The nanobody (VHH) in this story covers a mostly greasy patch of its target, a glutaredoxin domain-containing protein from a Dehalococcoidia bacterium. The sequence shown may be only one domain of that protein.

Target sequence: MPESVILYTVPHCGTCDRARAGLTDEGIDFEERNIMTRRDWFNEAAGYSISVPVILRGQKVQIGWGRSMGCLFQ

Starting binder: EVQLVESGGGQVETGGSLRLSCQASGSISSFLAIAWFRQRPGKEREFVATITRNYGRITYGSSVKGRFTISRDNAKSTVYLQMNSLKPEDTAVYYCYAITPTSQSWGQGTQVTVSS

The two are predicted to dock like this:
Amino acid sequence: MPESVILYTVPHCGTCDRARAGLTDEGIDFEERNIMTRRDWFNEAAGYSISVPVILRGQKVQIGWGRSMGCLFQ
Amino acid sequence: EVQLVESGGGQVETGGSLRLSCQASGSISSFLAIAWFRQRPGKEREFVATITRNYGRITYGSSVKGRFTISRDNAKSTVYLQMNSLKPEDTAVYYCYAITPTSQSWGQGTQVTVSS
């Protein structure tokens, strides 16, 4: 059974682009949430971090990608 | 709308400690995230530490992990940064930053100077 995965992003963020590519390369299905388009998504992401990407994998939370925390909320 | 005021900066010798405070103009219980950033002379503002509304979600920048501790006191509407084992590289203006459901705000900054 595939685990639910959510990726929070902003436009024009290189770290978010790398996270998207990395999840795709791993064969992981995910729902992308552009936090600049919906306030509820913005507030969800802000509860975890001051930056994106934020990746939820079941109960696990990942902030950033690789060694980068990513981009501050705009 | 929300005002943030940093204090506790000053001059300290290498290896010393300082405790910074960030006091908000209103209750911080509704804030989504509160963070410390710093700006060294001639450099971009860089992330130091954050504490988010989801209890226990605390993150540190790699250069300060193990030396700095962020905490909050909701009754005093204040967030703290305890800085230990200070190095000259920690010399910077330290800024408080907050995200509320409706806004983002920066404080005015407090200078920390670490001498050799």

Residues are numbered sequentially along each chain as shown, not by an antibody scheme. Every structure and every binding result below was computed; none was measured in a laboratory.

In the starting model, the patch ran from the target's Arg39 and Phe42 through Asn43, Ala46, Gly47, Tyr48, Ser49 and Ile50 to Met69, Leu72 and Phe73. The binder's Leu32 sat against Asn43 and Ala46, while Ala35, Phe37, Phe47 and Thr50 surrounded Ile50. The side chains of Thr52 and Asn54 hydrogen-bonded to the backbone of Gly47. In CDR3, Ile99 lay against Phe42, Ala46 and Phe73. Each mutant below was built on the best design so far, called the reference.

## Mutant 1: T50V/N54T

Both mutations fell in CDR2. In the binder, Thr50 touched the target's Ile50, and Asn54 rested on Gly47 while its side chain hydrogen-bonded to that residue's backbone.

In this binder, T50V/N54T was predicted to reduce binding, so the reference stayed as it was. The model could not place the mutant reliably, leaving no trustworthy new contacts for Val50 or Thr54. Both changes were modest in size, and the contacts do not show which one did the damage.

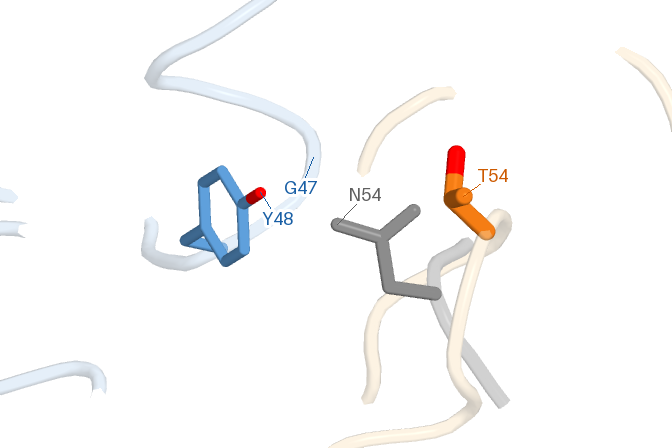
Close-up of N54T near the target's Gly47 and Tyr48, with the variant laid onto the earlier design's pose; the old side chain is gray, the new one orange and the target's residues blue. Here and below, any dashes link polar atoms that lie close in one sampled model; only those that persist from model to model count as bonds in the text.

## Mutant 2: N54R/R57I/Y97F

Asn54 again held the Gly47 backbone. Arg57, also in CDR2, only grazed Tyr48 and Val61 of the target, and Tyr97 in CDR3 had no lasting contact.

According to the structural model, N54R/R57I/Y97F increased binding to the target by a large margin, and all three mutations were carried forward into a new reference. Ile57 now lay against Tyr48, and Phe97 reached Ile50 and Leu72. Arg54 kept only a glancing touch on Gly47. Elsewhere, Leu32 gained Phe42, Tyr55 gained Gly47, and Gln104 hydrogen-bonded to the backbone of Phe73. A likely reason is that two greasier side chains suited this largely nonpolar surface, though the three mutations were never separated.

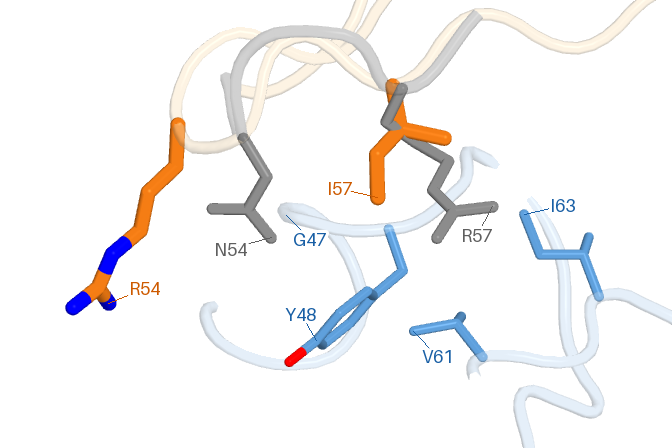
Close-up of R57I and N54R beside the target's Gly47, Tyr48, Val61 and Ile63.

## Mutant 3: L32N/I57R

In the reference, Leu32 of CDR1 sat against Phe42 and Ala46, and Ile57 covered Tyr48. I57R restored the starting residue at that position.

For the L32N/I57R variant, the predicted strength of binding shrank sharply, and the reference was kept. No dependable arrangement emerged for either new side chain. Polar Asn32 was probably a poor substitute for leucine beside Phe42 and Ala46, but Arg57 may share the blame.

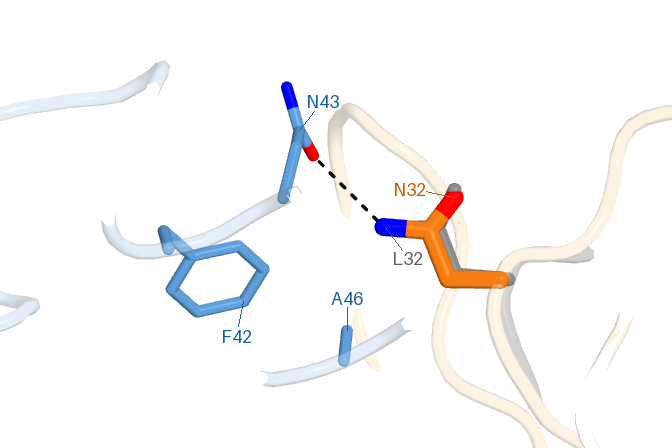
Close-up of L32N beside the target's Phe42, Asn43 and Ala46.

## Mutant 4: T52E/I57T

Thr52 touched Gly47, Tyr48 and Ser49, and its side chain hydrogen-bonded to the Gly47 backbone. Ile57 lay against Tyr48.

The T52E/I57T variant was a drop: it was predicted to bind the target far worse, and neither mutation was kept. The modelled interface was too uncertain to read for Glu52 or Thr57. Glutamate is larger than threonine and negatively charged, so it may not have fitted where Thr52 had been, but the pair leaves the cause open.

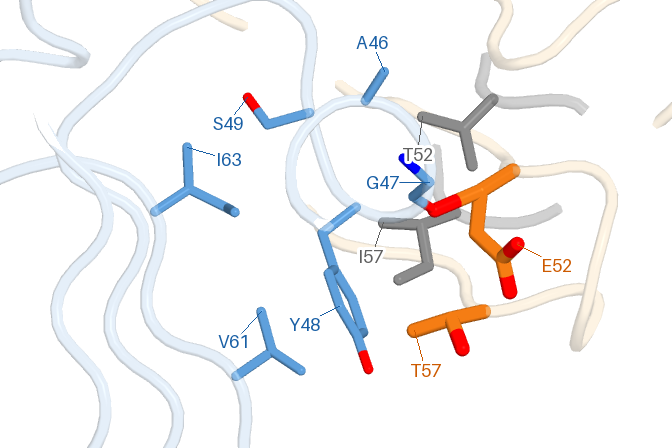
Close-up of T52E and I57T with the target's Ala46, Gly47, Tyr48, Ser49, Val61 and Ile63.

## Mutant 5: L32N/I57R/F97Y

This mutant repeated L32N and I57R and added F97Y, which returned position 97 to its starting tyrosine. The reference residues had touched Phe42 and Ala46 (Leu32), Tyr48 (Ile57), and Ile50 and Leu72 (Phe97).

Were the binder to take on L32N/I57R/F97Y, the expected result would be a large loss of binding. The reference was unchanged. Again the model gave no reliable position for the new residues. Since L32N/I57R had already been predicted to do badly without F97Y, this result says little about Tyr97 itself.

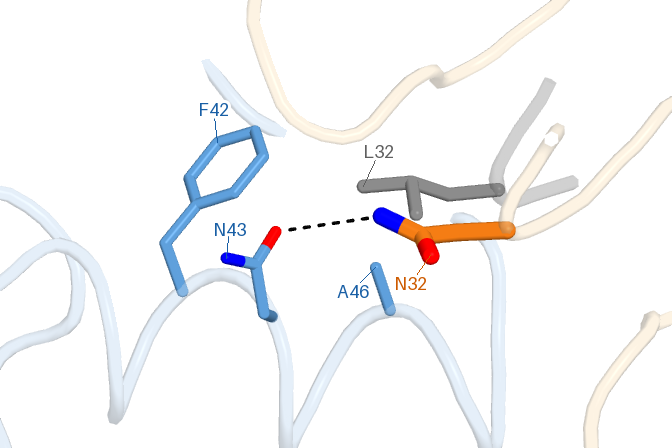
Close-up of L32N against the target's Phe42, Asn43 and Ala46.

## Mutant 6: A33Y/T50F/Q104I

Ala33 in CDR1 just brushed Ala46 and Ile50, and Thr50 sat on Ile50. Gln104, near the end of CDR3, rested on Phe73 and hydrogen-bonded through its side chain to the backbones of Phe73 and Gln74.

A33Y/T50F/Q104I on the target: probable impairment, and a large one by prediction. The reference remained in place. None of the three replacements had a pose worth interpreting. Two bulky aromatic rings entering near Ile50 may have crowded the interface, although Q104I also removed a side chain able to hydrogen-bond.

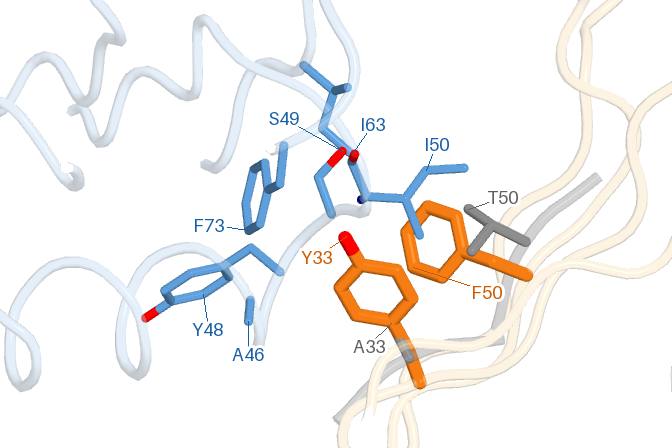
Close-up of A33Y and T50F with the target's Ala46, Tyr48, Ser49, Ile50, Ile63 and Phe73.

## Mutant 7: T50Y/Q104G

Thr50 touched Ile50, while Gln104 held Phe73 and Gln74 as before.

In this binder, T50Y/Q104G was predicted to reduce binding, and the reference stood. This time the pose could be read. Tyr50 touched Tyr48, Ser49 and Ile50, and its side chain hydrogen-bonded to the Tyr48 backbone. Gly104 merely grazed Phe73, Thr52 lost Ser49, and Thr59 lost Met69. Glycine has no side chain to replace glutamine's hydrogen bonds, which probably offset some of what Tyr50 gained.

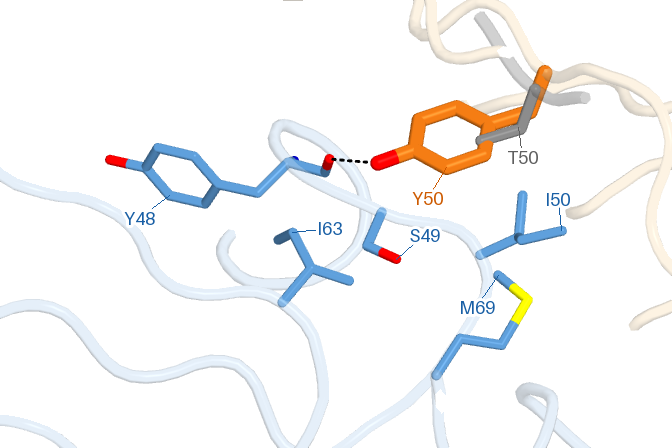
Close-up of T50Y beside the target's Tyr48, Ser49, Ile50, Ile63 and Met69.

## Mutant 8: Y55D/I57T/P101H

Tyr55 rested on Gly47 and Tyr48, Ile57 on Tyr48. Pro101 in CDR3 made only slight contact with Phe42 and Asn43.

According to the structural model, Y55D/I57T/P101H decreased binding to the target, and by a wide margin. Nothing was carried forward. The mutant's contacts could not be assigned with confidence. Y55D and I57T together replaced two large side chains over Tyr48 with smaller, more polar ones, a plausible source of the loss; the part played by His101 is unknown.

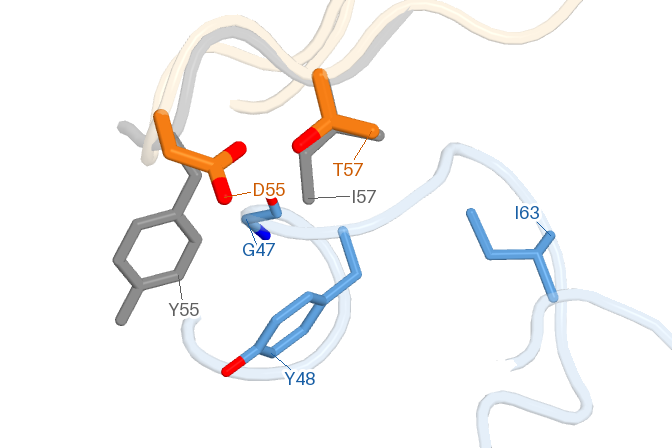
Close-up of I57T and Y55D near the target's Gly47, Tyr48 and Ile63, with the variant laid onto the earlier design's pose.

## Mutant 9: L32F/I99Y/P101E

Leu32 touched Phe42 and Ala46, Ile99 touched Ile50 and Phe73, and Pro101 lightly met Phe42 and Asn43.

For the L32F/I99Y/P101E variant, the predicted strength of binding shrank, and the reference was retained. Yet several contacts looked good. Phe32 kept both of leucine's partners, Tyr99 added Phe42, and Glu101 formed a salt bridge with Arg39. Against that, Ala35 lost Ile50 and Phe97 lost Leu72. The larger aromatic side chains may have disturbed their neighbors, but the contacts do not settle it.

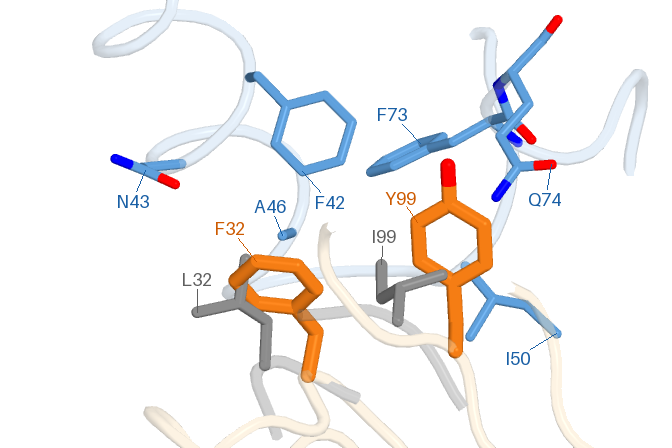
Close-up of I99Y and L32F with the target's Phe42, Asn43, Ala46, Ile50, Phe73 and Gln74.

## Mutant 10: A35P/Y55K/Q104R

Ala35 of CDR1 lay against Ile50, and Tyr55 against Gly47 and Tyr48. Gln104 contacted Phe73 and hydrogen-bonded to the backbones of Phe73 and Gln74.

The A35P/Y55K/Q104R variant was another drop, predicted to bind the target far worse, and the reference did not change. No firm contacts could be drawn for the new residues. Two added positive charges may have suited this mostly nonpolar patch badly, but proline also restricts the chain, and the effects cannot be untangled.

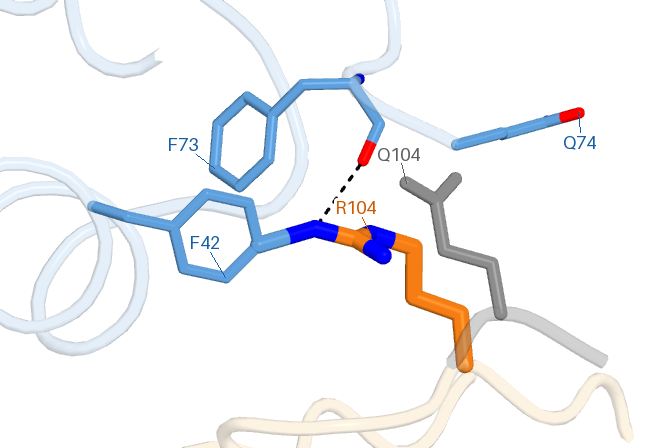
Close-up of Q104R beside the target's Phe42, Phe73 and Gln74.

## Mutant 11: L32N/T52P/T100F

Leu32 met Phe42 and Ala46. Thr52 touched Gly47, Tyr48 and Ser49, with its side-chain hydrogen bond to the Gly47 backbone. Thr100 in CDR3 hardly reached Phe42.

Were the binder to take on L32N/T52P/T100F, the expected result would be a large loss of binding. The reference was left alone. The model offered no settled interface for the three new residues. Proline lacks threonine's hydroxyl and so could not replace its side-chain hydrogen bond, a likely contributor alongside the other two changes.

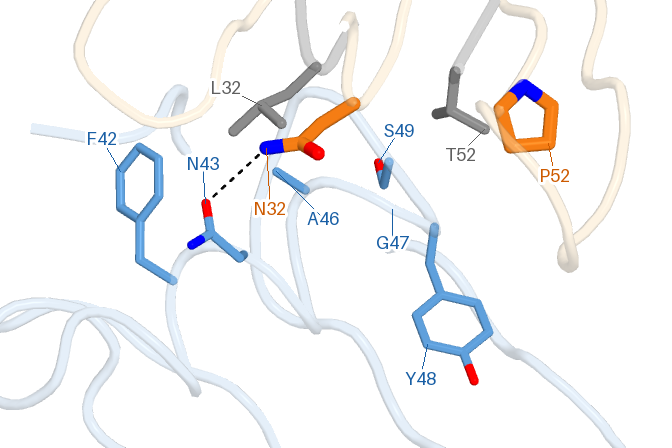
Close-up of T52P and L32N with the target's Phe42, Asn43, Ala46, Gly47, Tyr48 and Ser49.

## Mutant 12: A33L/Y55L

Ala33 made only weak contact with Ala46 and Ile50, while Tyr55 sat on Gly47 and Tyr48.

A33L/Y55L on the target: probable improvement, and a plain one. Both mutations were carried forward into a new reference. Leu33 now sat firmly against Ala46 and Ile50, while Leu55 kept Tyr48 but gave up Gly47. Phe47 gained Leu72, Phe97 gained Gln74, and the backbone of Thr100 hydrogen-bonded to Arg39. There were costs as well: Leu32 lost Phe42, Ala35 lost Ile50, and Thr52 lost Ser49. Leucine's larger greasy side chain probably helped at position 33, though Y55L was not tested apart from it.

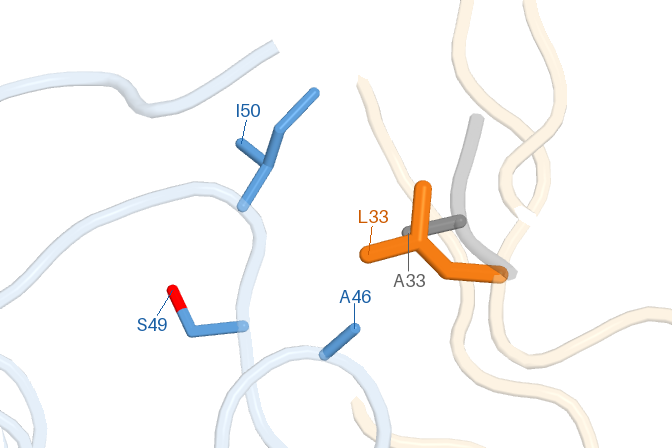
Close-up of A33L beside the target's Ala46, Ser49 and Ile50.

## Mutant 13: L55Y/I57P

Both Leu55 and Ile57 lay against Tyr48 in the new reference. L55Y restored the starting tyrosine.

In this binder, L55Y/I57P was predicted to reduce binding greatly, so Leu55 and Ile57 stayed. Tyr55 had no steady partner, Pro57 moved to Ile63, and Thr59 lost Met69. Losing both greasy contacts with Tyr48 is the likely reason, with no way to divide it between the two mutations.

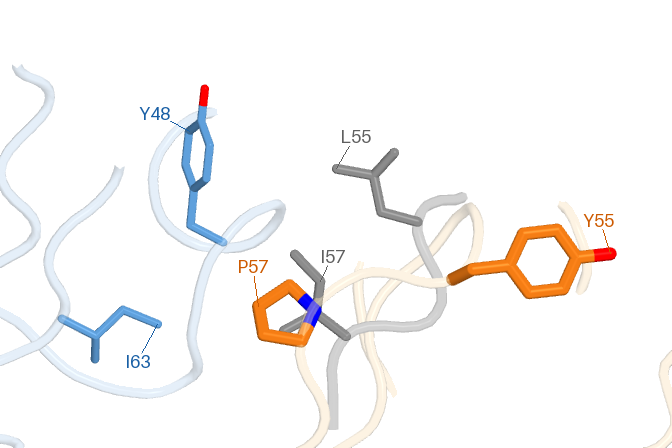
Close-up of L55Y and I57P near the target's Tyr48 and Ile63, with the old binder laid onto the new pose.

## Mutant 14: I57L/Q104E

Ile57 covered Tyr48. Gln104 now touched Phe42 and hydrogen-bonded to Arg39.

According to the structural model, I57L/Q104E decreased binding to the target by a large margin, and the reference was kept. Glu104 stayed on Phe42 and formed a salt bridge with Arg39, and Arg54 gained Gly47 and Tyr48. Leu57, however, only skimmed Tyr48 and Ile63. That weaker contact may have mattered, but the contacts do not account for so large a drop.

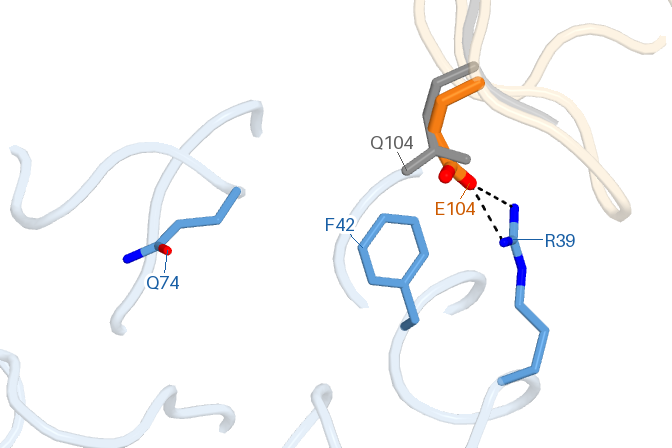
Close-up of Q104E beside the target's Arg39, Phe42 and Gln74.

## Mutant 15: L33T/I99Y/P101E

Leu33 sat on Ala46 and Ile50, and Ile99 on Phe42 and Ala46. The backbone of Pro101 hydrogen-bonded to Arg39 and Asn43.

For the L33T/I99Y/P101E variant, the predicted strength of binding shrank severely, and no mutation was adopted. The new side chains had no reliable modelled positions. Threonine is smaller and more polar than leucine, so it probably filled the space by Ala46 and Ile50 less well. I99Y and P101E had also been part of an earlier losing mutant.

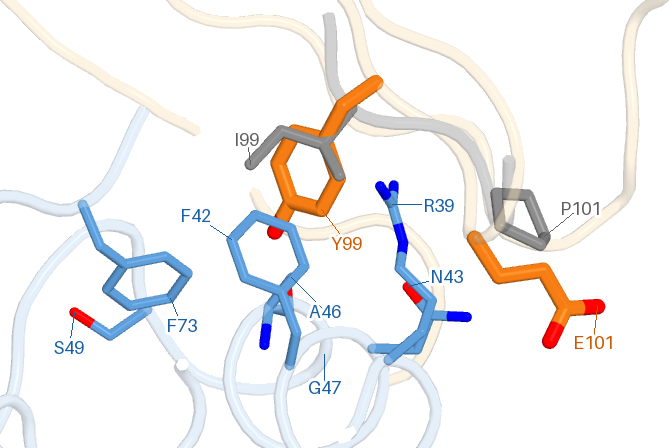
Close-up of I99Y and P101E with the target's Arg39, Phe42, Asn43, Ala46, Gly47, Ser49 and Phe73, with the variant laid onto the earlier design's pose.

## Mutant 16: F97L/S103R

Phe97 touched Ile50 and Gln74, and Ser103 in CDR3 barely met Arg39.

The F97L/S103R variant brought no gain and no loss: its predicted binding was about the same, and the reference was not replaced. Leu97 kept Gln74 but lost Ile50, and Arg103 touched Arg39 as faintly as serine had. Ile99 also lost Ala46, and Gln104 lost both Arg39 and Phe42. Leucine is still greasy, which may explain why it was tolerated, but the contacts do not show what balanced those losses.

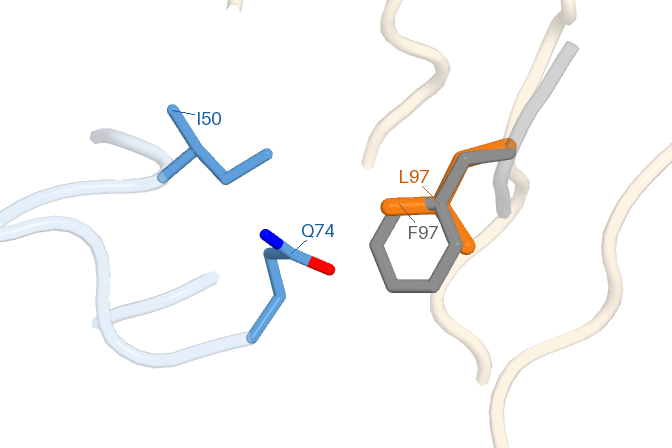
Close-up of F97L beside the target's Ile50 and Gln74.

## The best design

The reference set by A33L/Y55L remained the best. It differs from the starting binder by A33L, N54R, Y55L, R57I and Y97F, and was predicted to bind far better, through a confidently modelled interface.

Final binder: EVQLVESGGGQVETGGSLRLSCQASGSISSFLLIAWFRQRPGKEREFVATITRRLGIITYGSSVKGRFTISRDNAKSTVYLQMNSLKPEDTAVYYCFAITPTSQSWGQGTQVTVSS

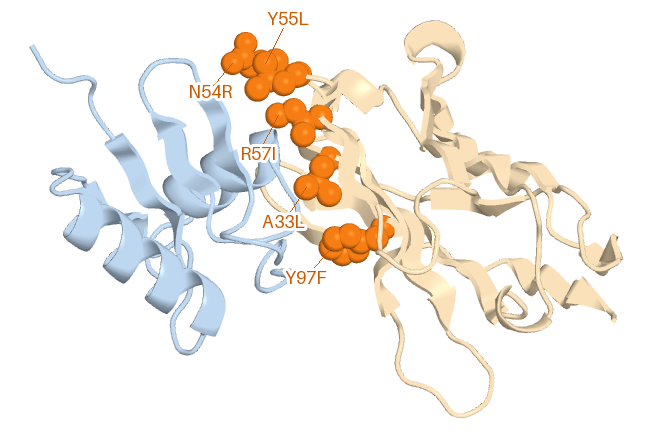
The whole final complex, with the target in pale blue, the binder in pale orange and the side chains that differ from the start as orange spheres.

## What this target wants from a binder

The predictions favor a greasy center with a few well-placed polar contacts. Around Ala46 and Ile50, they favor leucine at binder position 33; tyrosine and threonine there appeared only in losing mutants. Leu32 also looks worth keeping, since neither asparagine nor phenylalanine was part of a gain. Phe97 reaches Ile50 and Gln74, and leucine may serve there too.

Over the target's Tyr48, Ile57 and Leu55 are the favored pair. Arginine, threonine, proline and leucine at 57 all came with large predicted losses, as did aspartate and lysine at 55, though always alongside other mutations. Arg54 arrived with a large gain, but its own share is unknown.

Thr52 should keep its small, hydrogen-bonding side chain near Gly47; glutamate and proline both fared badly in combination. Thr50 is best left alone, as valine, phenylalanine and tyrosine brought no gain. At the Arg39 and Phe42 edge, the predictions favor Ile99, Pro101 and Gln104. Acidic residues at 101 or 104 could form a salt bridge with Arg39, yet the mutants carrying them were still predicted to bind worse. The thing to avoid, then, is trading a good greasy fit for a new charge or extra bulk, even when the new contact looks attractive by itself.